Client: A phenylalanine at the tip of my nanobody's CDR2 reaches in among the helices of its target, a PqqD family protein from Tistrella mobilis.

The target sequence is MENVGLITFTTEIRRNKDIIQTYVEDNLLLMNIISGKYFEFDCISAEIWEQISNEITVSDLITELTTRYEENASHLQDDVLEFLGFLAENGLIETNTPAGR

The starting nanobody is QVQLQESGGGLVQTGGSLRLSCKASGRTSTIKIMAWSRQAPGKQREFVASITVRFGVKYYSGSVKGRFTVSRDNAKETVYLQMNDLKPEDSAVYYCAALRRADGDVDSLDYDYWGRGTQVTVSS

Co-folded model of the target and the binder:
């Protein structure tokens, strides 16, 4: 059973296996080879994508980004959770939230 | 409530360029995705391009990929559509749209707010 739409700090995230990527000029291009959708990431979004190169928990991702950007953690947390929801909904990442039985 | 105002449309020759702007006003802090769609006479409205507000992820329809670029100026609450190498098939009313949900399907036309549109006409 998947926990659709729910991403928490303990959620494990990883890149969808069907994504290919390349740089064109200064932008990272991602394409889902199943859906044919392609996305263009710039500096900040590309850095977040690099942090997801290996499976990572949301909490660890936020810790890394907070350190890198010296931003207030609470504001960054909300923005990152929102962004991960976008990535998941559009097939760029997969999520696994530990079951809370 | 959010209002969207497009500008920059007009008449241009095949192969030419235009830059559309869309200024958002009102309760803009709720906007998560801004997008462009278009509708030619007698055709259904179709998605053109979108950009996420916080992290700037861009998505394009296949028909405009490589020719159009979407961008956003967060300080001005304005999204742009740079249209290069225009073709007669690009002639349409172009609409700006905004979505309050970050997790929406990018190529859906289910947006919360729509502008009034701006006409782009590409002469052969």
């Amino acid at each position: 059973m998947e926990n659709v739409g729910l991403i928490t700090f303990t959620t494990e995230i990883r890149r969808n296996k069907d994504i290919i990527q390349t740089y064109v000029e200064d932008n990272l291009l991602l394409m889902n080879i199943i859906s044919g959708k392609y996305f263009e990431f710039d500096c900040i979004s590309a850095e977040i994508w690099e942090q997801i190169s290996n499976e990572i928990t949301v909490s660890d991702l936020i810790t890394e980004l907070t350190t890198r950007y010296e931003e207030n953690a609470s504001h960054l947390q909300d923005d990152v959770l929102e962004f991960l929801g976008f990535l998941a909904e559009n097939g760029l990442i997969e999520t696994n939230t530990p079951a809370g039985r | 409530q959010v209002q969207l105002q497009e500008s920059g449309g007009g008449l241009v020759q095949t192969g030419g360029s235009l830059r559309l702007s869309c200024k958002a006003s009102g309760r803009t802090s709720t906007i998560k995705i801004m997008a462009w769609s278009r509708q030619a006479p007698g055709k259904q409205r179709e998605f053109v391009a979108s950009i996420t507000v916080r992290f700037g992820v861009k998505y394009y329809s296949g028909s405009v990929k490589g020719r159009f670029t979407v961008s956003r100026d967060n300080a001005k609450e304005t999204v742009y559509l740079q249209m290069n190498d225009l073709k007669p098939e690009d002639s349409a009313v172009y609409y700006c749209a905004a979505l309050r949900r970050a997790d929406g399907d990018v190529d859906s036309l289910d947006y919360d707010y729509w502008g009034r549109g701006t006409q782009v006409t590409v002469s052969s």

Consultant: That is the binder's Phe55, numbering sequentially along each chain rather than by an antibody scheme. The rest of CDR2 follows a target strand, while CDR1 and CDR3 meet the helix carrying the target's Glu82 and Phe86. Every structure and binding outcome here is computed, with no measured affinity behind it.

Client: What does F55I do?

Consultant: It ranks worse than the starting design, which remains the parent. Phe55 nestles against the target's Ile44, Ile48, Asp79, Val80 and Phe83, whereas the isoleucine design cannot be placed reliably. Greasiness alone seems insufficient, perhaps because a short, branched side chain lacks the ring's reach.

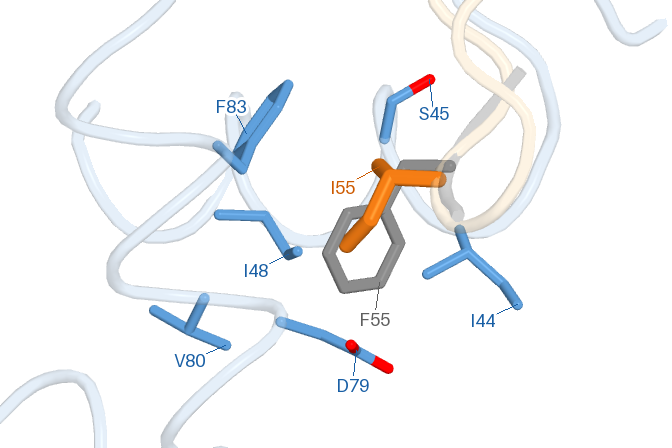
F55I beside the target's Ile44, Ile48, Val80 and Phe83, with the old side chain gray, the new one orange and target residues blue. In every panel, a dashed line is a polar contact in that particular model; the text goes by what most predictions agree on, which may be fewer bonds.

Client: And F55Y with D103N and D107N?

Consultant: That scores below the parent. Tyr55 hydrogen-bonds with the target's Ser45 and the backbone of Asp79, but loses Val80. In CDR3, position 103 trades the target's Gly85 for a graze of Glu89, and position 107 gives up its salt bridge to Lys37. A hydroxyl may suit this hydrophobic pocket poorly, though the lost charge pair could also be responsible.

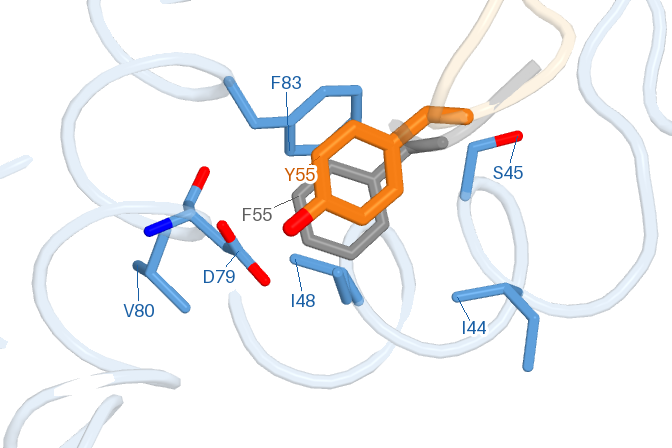
F55Y among the target's Ile44, Ser45, Ile48, Asp79, Val80 and Phe83.

Client: How about R54I, G56R and K58R together?

Consultant: They bring a large predicted gain, and this becomes the parent. Position 54 gives up salt bridges to the target's Glu71 and Asp79, and the isoleucine rests against Asp79 and Glu82. Arg56 pairs with the target's Asp42, which glycine only brushed. Arg58 keeps the lysine's backbone hydrogen bond to Glu40, adding salt bridges to Glu40 and Asp42 and a hydrogen bond to Asn27. Arginine's broad, positive tip plausibly suits this acidic patch, but no single mutation can take the credit.

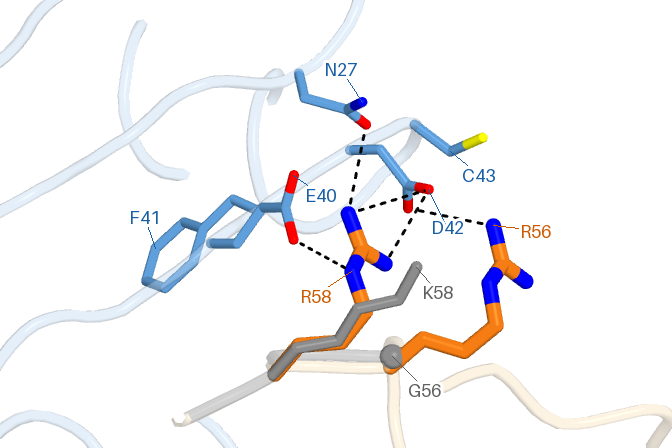
K58R and G56R near the target's Asn27, Glu40 and Asp42.

Client: What happens with R56H?

Consultant: The ranking is about level, so the parent keeps Arg56. Histidine drops the salt bridge to the target's Asp42 and only skims Glu40. That suggests the bridge contributes little on its own.

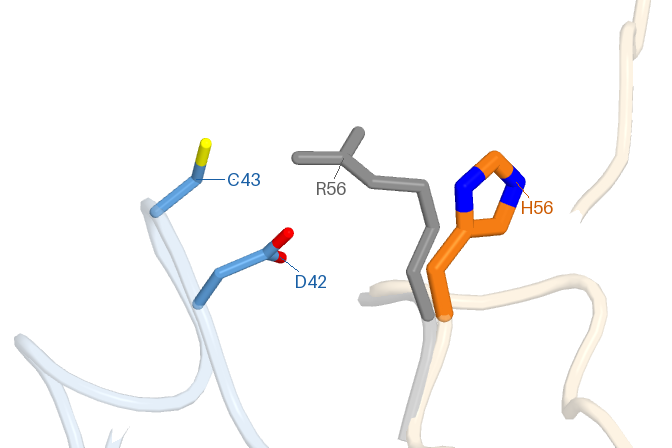
R56H next to the target's Asp42 and Cys43.

Client: What about I54H, V57Y and A102H?

Consultant: The combination is predicted to weaken binding greatly, and yields no dependable complex. In the parent, Val57 sits among the target's Phe39, Phe41, Phe83 and Phe86, while Ile54 and Ala102 both lie against Glu82. Tyrosine may overfill that aromatic cluster, but either histidine could contribute too.

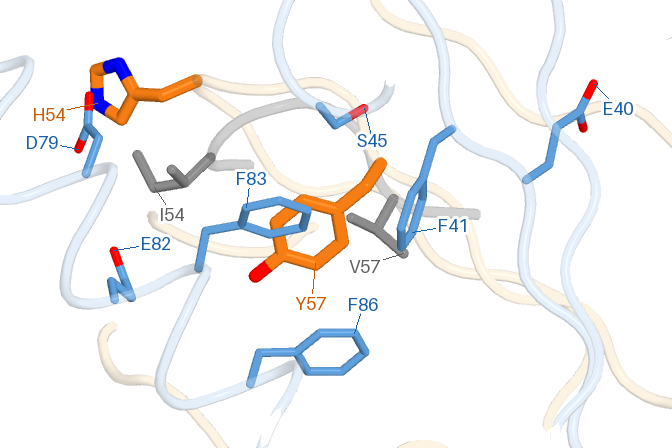
V57Y and I54H with the target's Phe41, Asp79, Glu82, Phe83 and Phe86.

Client: And V57G alone?

Consultant: It ranks far worse. Glycine makes only glancing contact with the target's Glu40, Phe41 and Phe83. The binder's Val106 also loses Phe39 and Phe86, and Arg58 loses Asn27. I infer that valine both fills the space between the rings and steadies its neighbours.

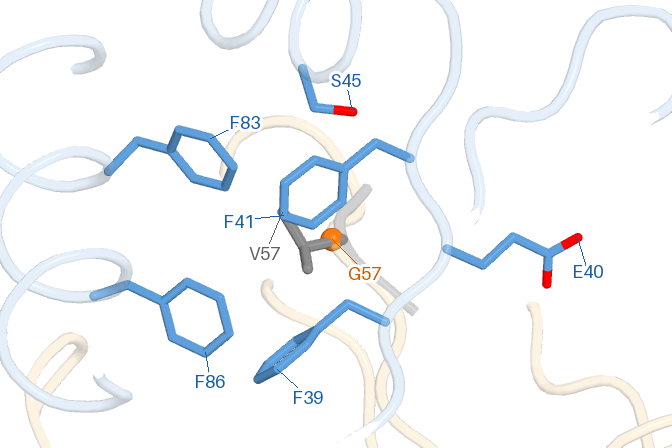
V57G amid the target's Phe39, Phe41, Phe83 and Phe86.

Client: How do K32R and V106A fare?

Consultant: The pair scores above the parent and replaces it. Arg32 preserves the salt bridge to the target's Glu82, with less packing than lysine. Ala106 still touches Phe39 and Phe86 and keeps the backbone hydrogen bond to Asn90, though it no longer leans against that residue. The binder's Asp105 also comes near the like-charged Glu89. These contacts offer no clear explanation for the gain.

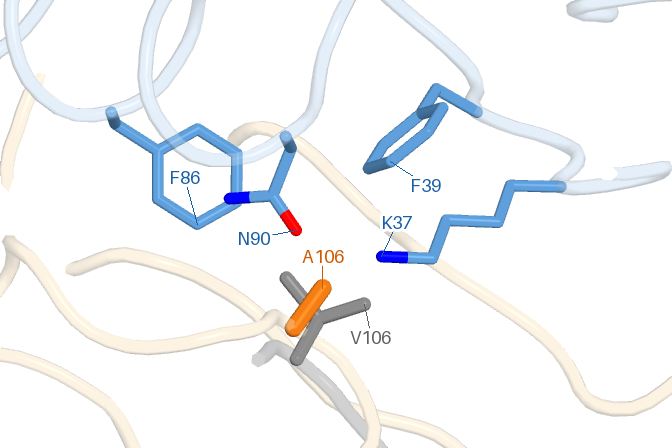
V106A beside the target's Lys37, Phe39, Phe86 and Asn90.

Client: What do F55N, Y59N and D103M give?

Consultant: A large predicted loss, with no trustworthy binding arrangement. The parent's Phe55 fills the helical pocket and has a backbone hydrogen bond with the target's Ser45, while Tyr59 covers Lys37, Tyr38 and Phe39. Asp103 only grazes Glu89. Replacing both rings with small polar amides is the likeliest cause.

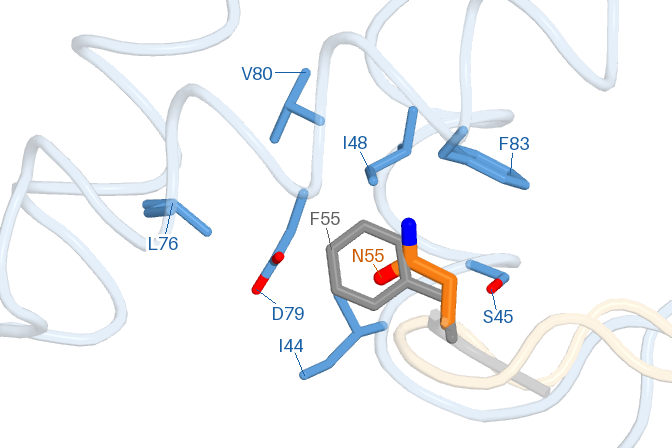
F55N facing the target's Ile44, Ile48, Leu76, Val80 and Phe83.

Client: And T52I, R56K and Y59D?

Consultant: This design falls far below the parent, and its placement is uncertain. Thr52 ordinarily touches the target's Phe86, and Arg56 pairs with Asp42. Since position 56 tolerates histidine, I suspect the others more: aspartate puts a charge where Tyr59 meets the target's Phe39, and isoleucine might crowd Phe86.

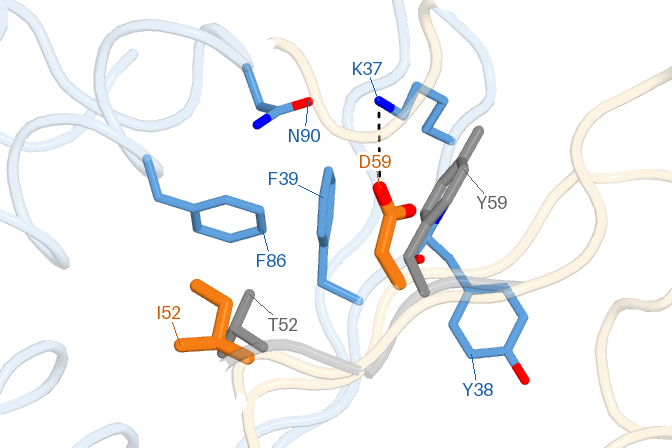
Y59D and T52I with the target's Lys37, Tyr38, Phe39, Phe86 and Asn90.

Client: What does S108N do?

Consultant: It is predicted to strengthen binding, and is carried forward. Neither serine nor asparagine has a lasting contact with the target. Elsewhere, the binder's Asp105 moves away from the target's Glu89, and Ala106 loses Phe39. A shift in CDR3 that eases charge repulsion is a possible reason, but an indirect one.

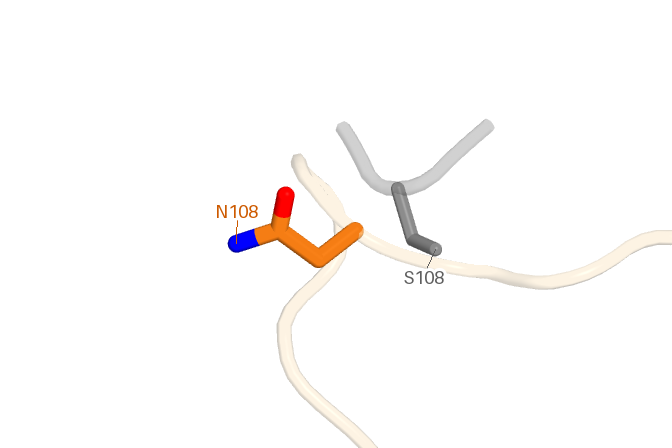
S108N, with no target residue near enough to be drawn.

Client: How does R32H with D103H compare?

Consultant: It ranks worse. His32 touches and hydrogen-bonds to the target's Glu82, but the salt bridge is gone. His103 settles against Glu82 and Gly85, while the binder's Tyr60 loses its backbone hydrogen bond with Tyr38. Histidine is usually uncharged, so the added packing may not make up for the missing charge.

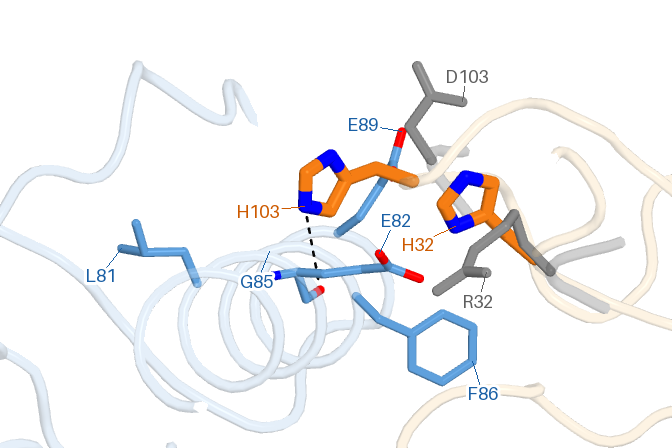
D103H and R32H near the target's Glu82, Gly85 and Glu89.

Client: What about R58N, G104A and D107A?

Consultant: The predicted loss is large. Asn58 retains just the backbone hydrogen bond to the target's Glu40, losing the salt bridge, the packing and the link to Asn27. Ala104 keeps a backbone bond to Asn90 but not Glu89, and Ala107 loses a faint contact with Lys37. Nearby, the binder's Arg56 and Val57 gain contacts while Ile54, Phe55 and Tyr60 shed some. Losing the long, positive side chain at 58 is a plausible cause, though it is not isolated.

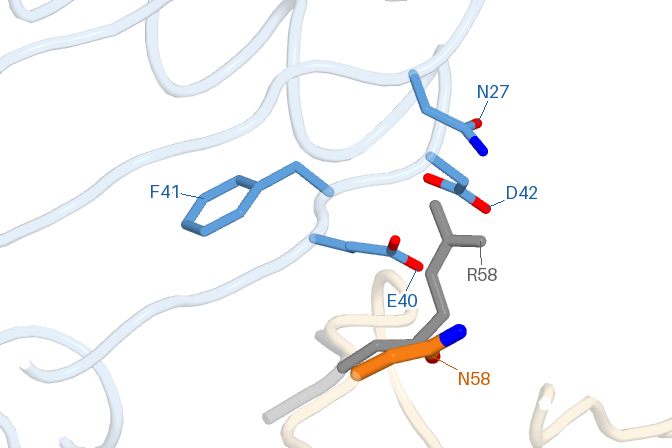
R58N alongside the target's Asn27, Glu40, Phe41 and Asp42.

Client: And I33Y?

Consultant: It scores about the same, so Ile33 stays. Either side chain lies against the target's Phe86. The binder's Arg32 gains packing with Glu82 and Asp107 forms a salt bridge to Lys37, without any evident benefit. The position seems to have room for a ring without needing one.

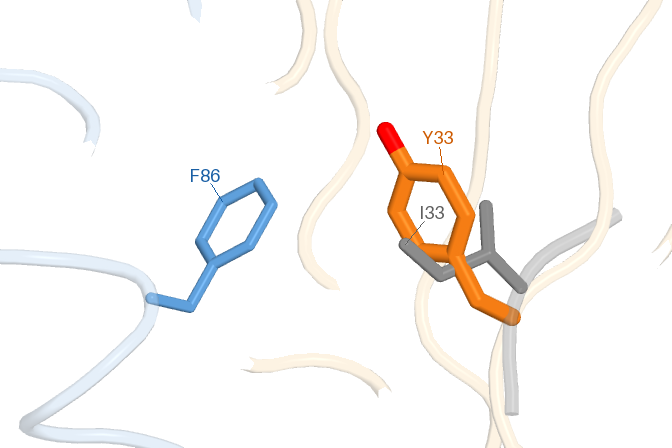
I33Y against the target's Phe86.

Client: What is the result for R32N?

Consultant: Binding is predicted to weaken sharply. Arginine's salt bridge to the target's Glu82 dwindles to a slight touch from asparagine. As the only mutation, it makes a good case for a long, positive side chain here, which fits the lysine, arginine and histidine designs too.

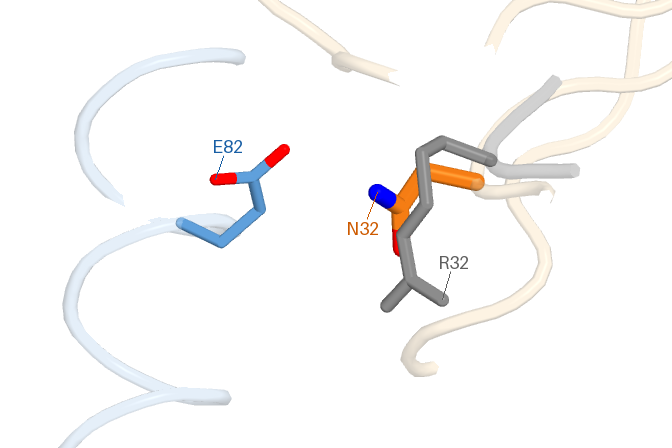
R32N opposite the target's Glu82.

Client: How about Y59A and D105I?

Consultant: Together they score below the parent. Ala59 still reaches the target's Phe39, but not Lys37 or Tyr38. Ile105 rests against Glu89 instead of pairing with Lys37, a role the binder's Asp107 takes over. In CDR2, Phe55, Arg56 and Arg58 lose polar links to the target's Ser45, Asp42 and Asn27, respectively. Removing the ring may loosen that loop, although the mutation at 105 could share the blame.

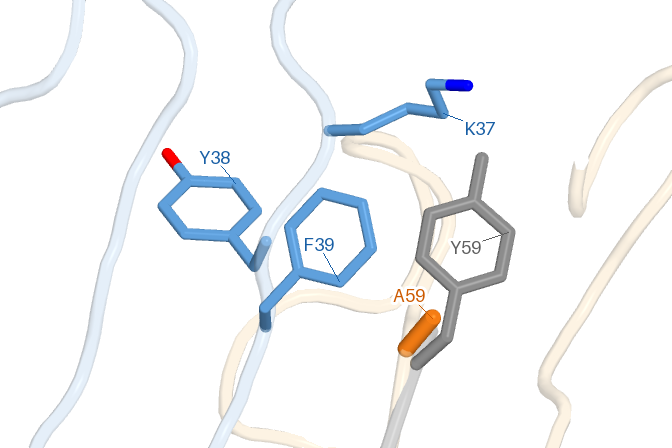
Y59A over the target's Lys37, Tyr38 and Phe39.

Client: And R58T with D107E?

Consultant: That ranks far worse, and no convincing complex emerges. Threonine is short and neutral, so it can hardly reproduce Arg58's links to the target's Glu40 and Asn27. Asp107 only brushes Lys37 in the parent, making position 58 the stronger suspect, though both designs that remove this arginine also change 107.

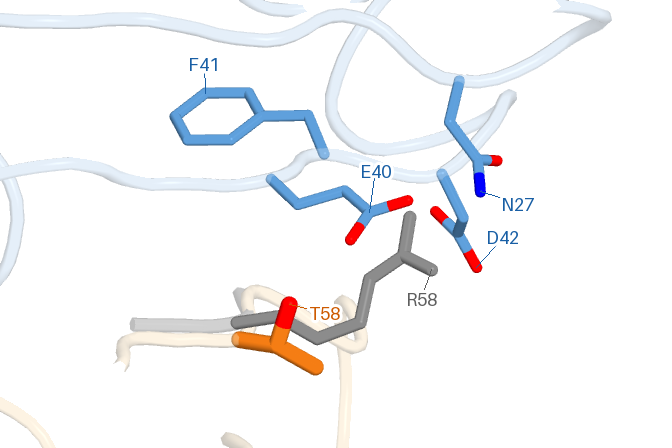
R58T near the target's Asn27, Glu40 and Asp42.

Client: Which design comes out best overall?

Consultant: The one carrying K32R, R54I, G56R, K58R, V106A and S108N. It ranks far better than the start, and its interface is predicted with confidence.

Its sequence is QVQLQESGGGLVQTGGSLRLSCKASGRTSTIRIMAWSRQAPGKQREFVASITVIFRVRYYSGSVKGRFTVSRDNAKETVYLQMNDLKPEDSAVYYCAALRRADGDADNLDYDYWGRGTQVTVSS

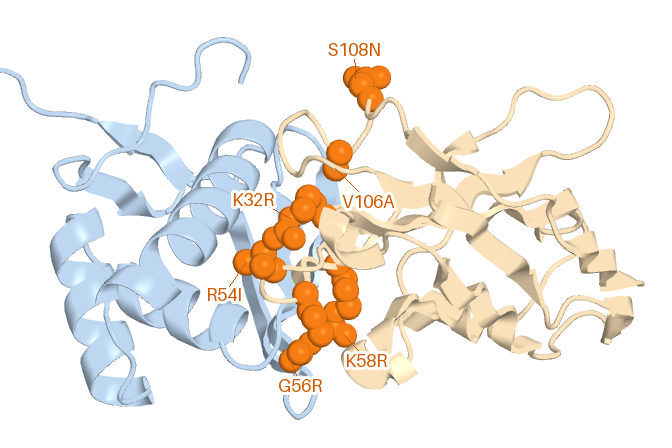
The whole final complex, with the target pale blue, the binder pale orange and side chains that differ from the start as orange spheres.

Client: So what does this target want from a binder?

Consultant: The predictions favor a hydrophobic CDR2 core with positive charges around it. That means phenylalanine at binder position 55 for the pocket lined by the target's Ile44, Ile48, Val80 and Phe83, and a compact valine at 57 against Phe41, Phe83 and Phe86. Tyrosine at 59 covers the target's strand from Lys37 to Phe39. Long, positive side chains are favored at 32, facing Glu82, and probably at 58, facing Glu40 and Asn27.

Positions 33 and 56 look more forgiving. In CDR3, the best design keeps backbone hydrogen bonds to the target's Asn90 and pairs Asp105 with Lys37, while Asn108 appears to help indirectly.

The predictions argue against shrinking 55 or 57 and against neutralizing 32. Less certainly, because other mutations come along, they disfavor a polar group at 55, bulk at 57, and short replacements at 58 or 59. Extra contacts alone are no guarantee of a better ranking.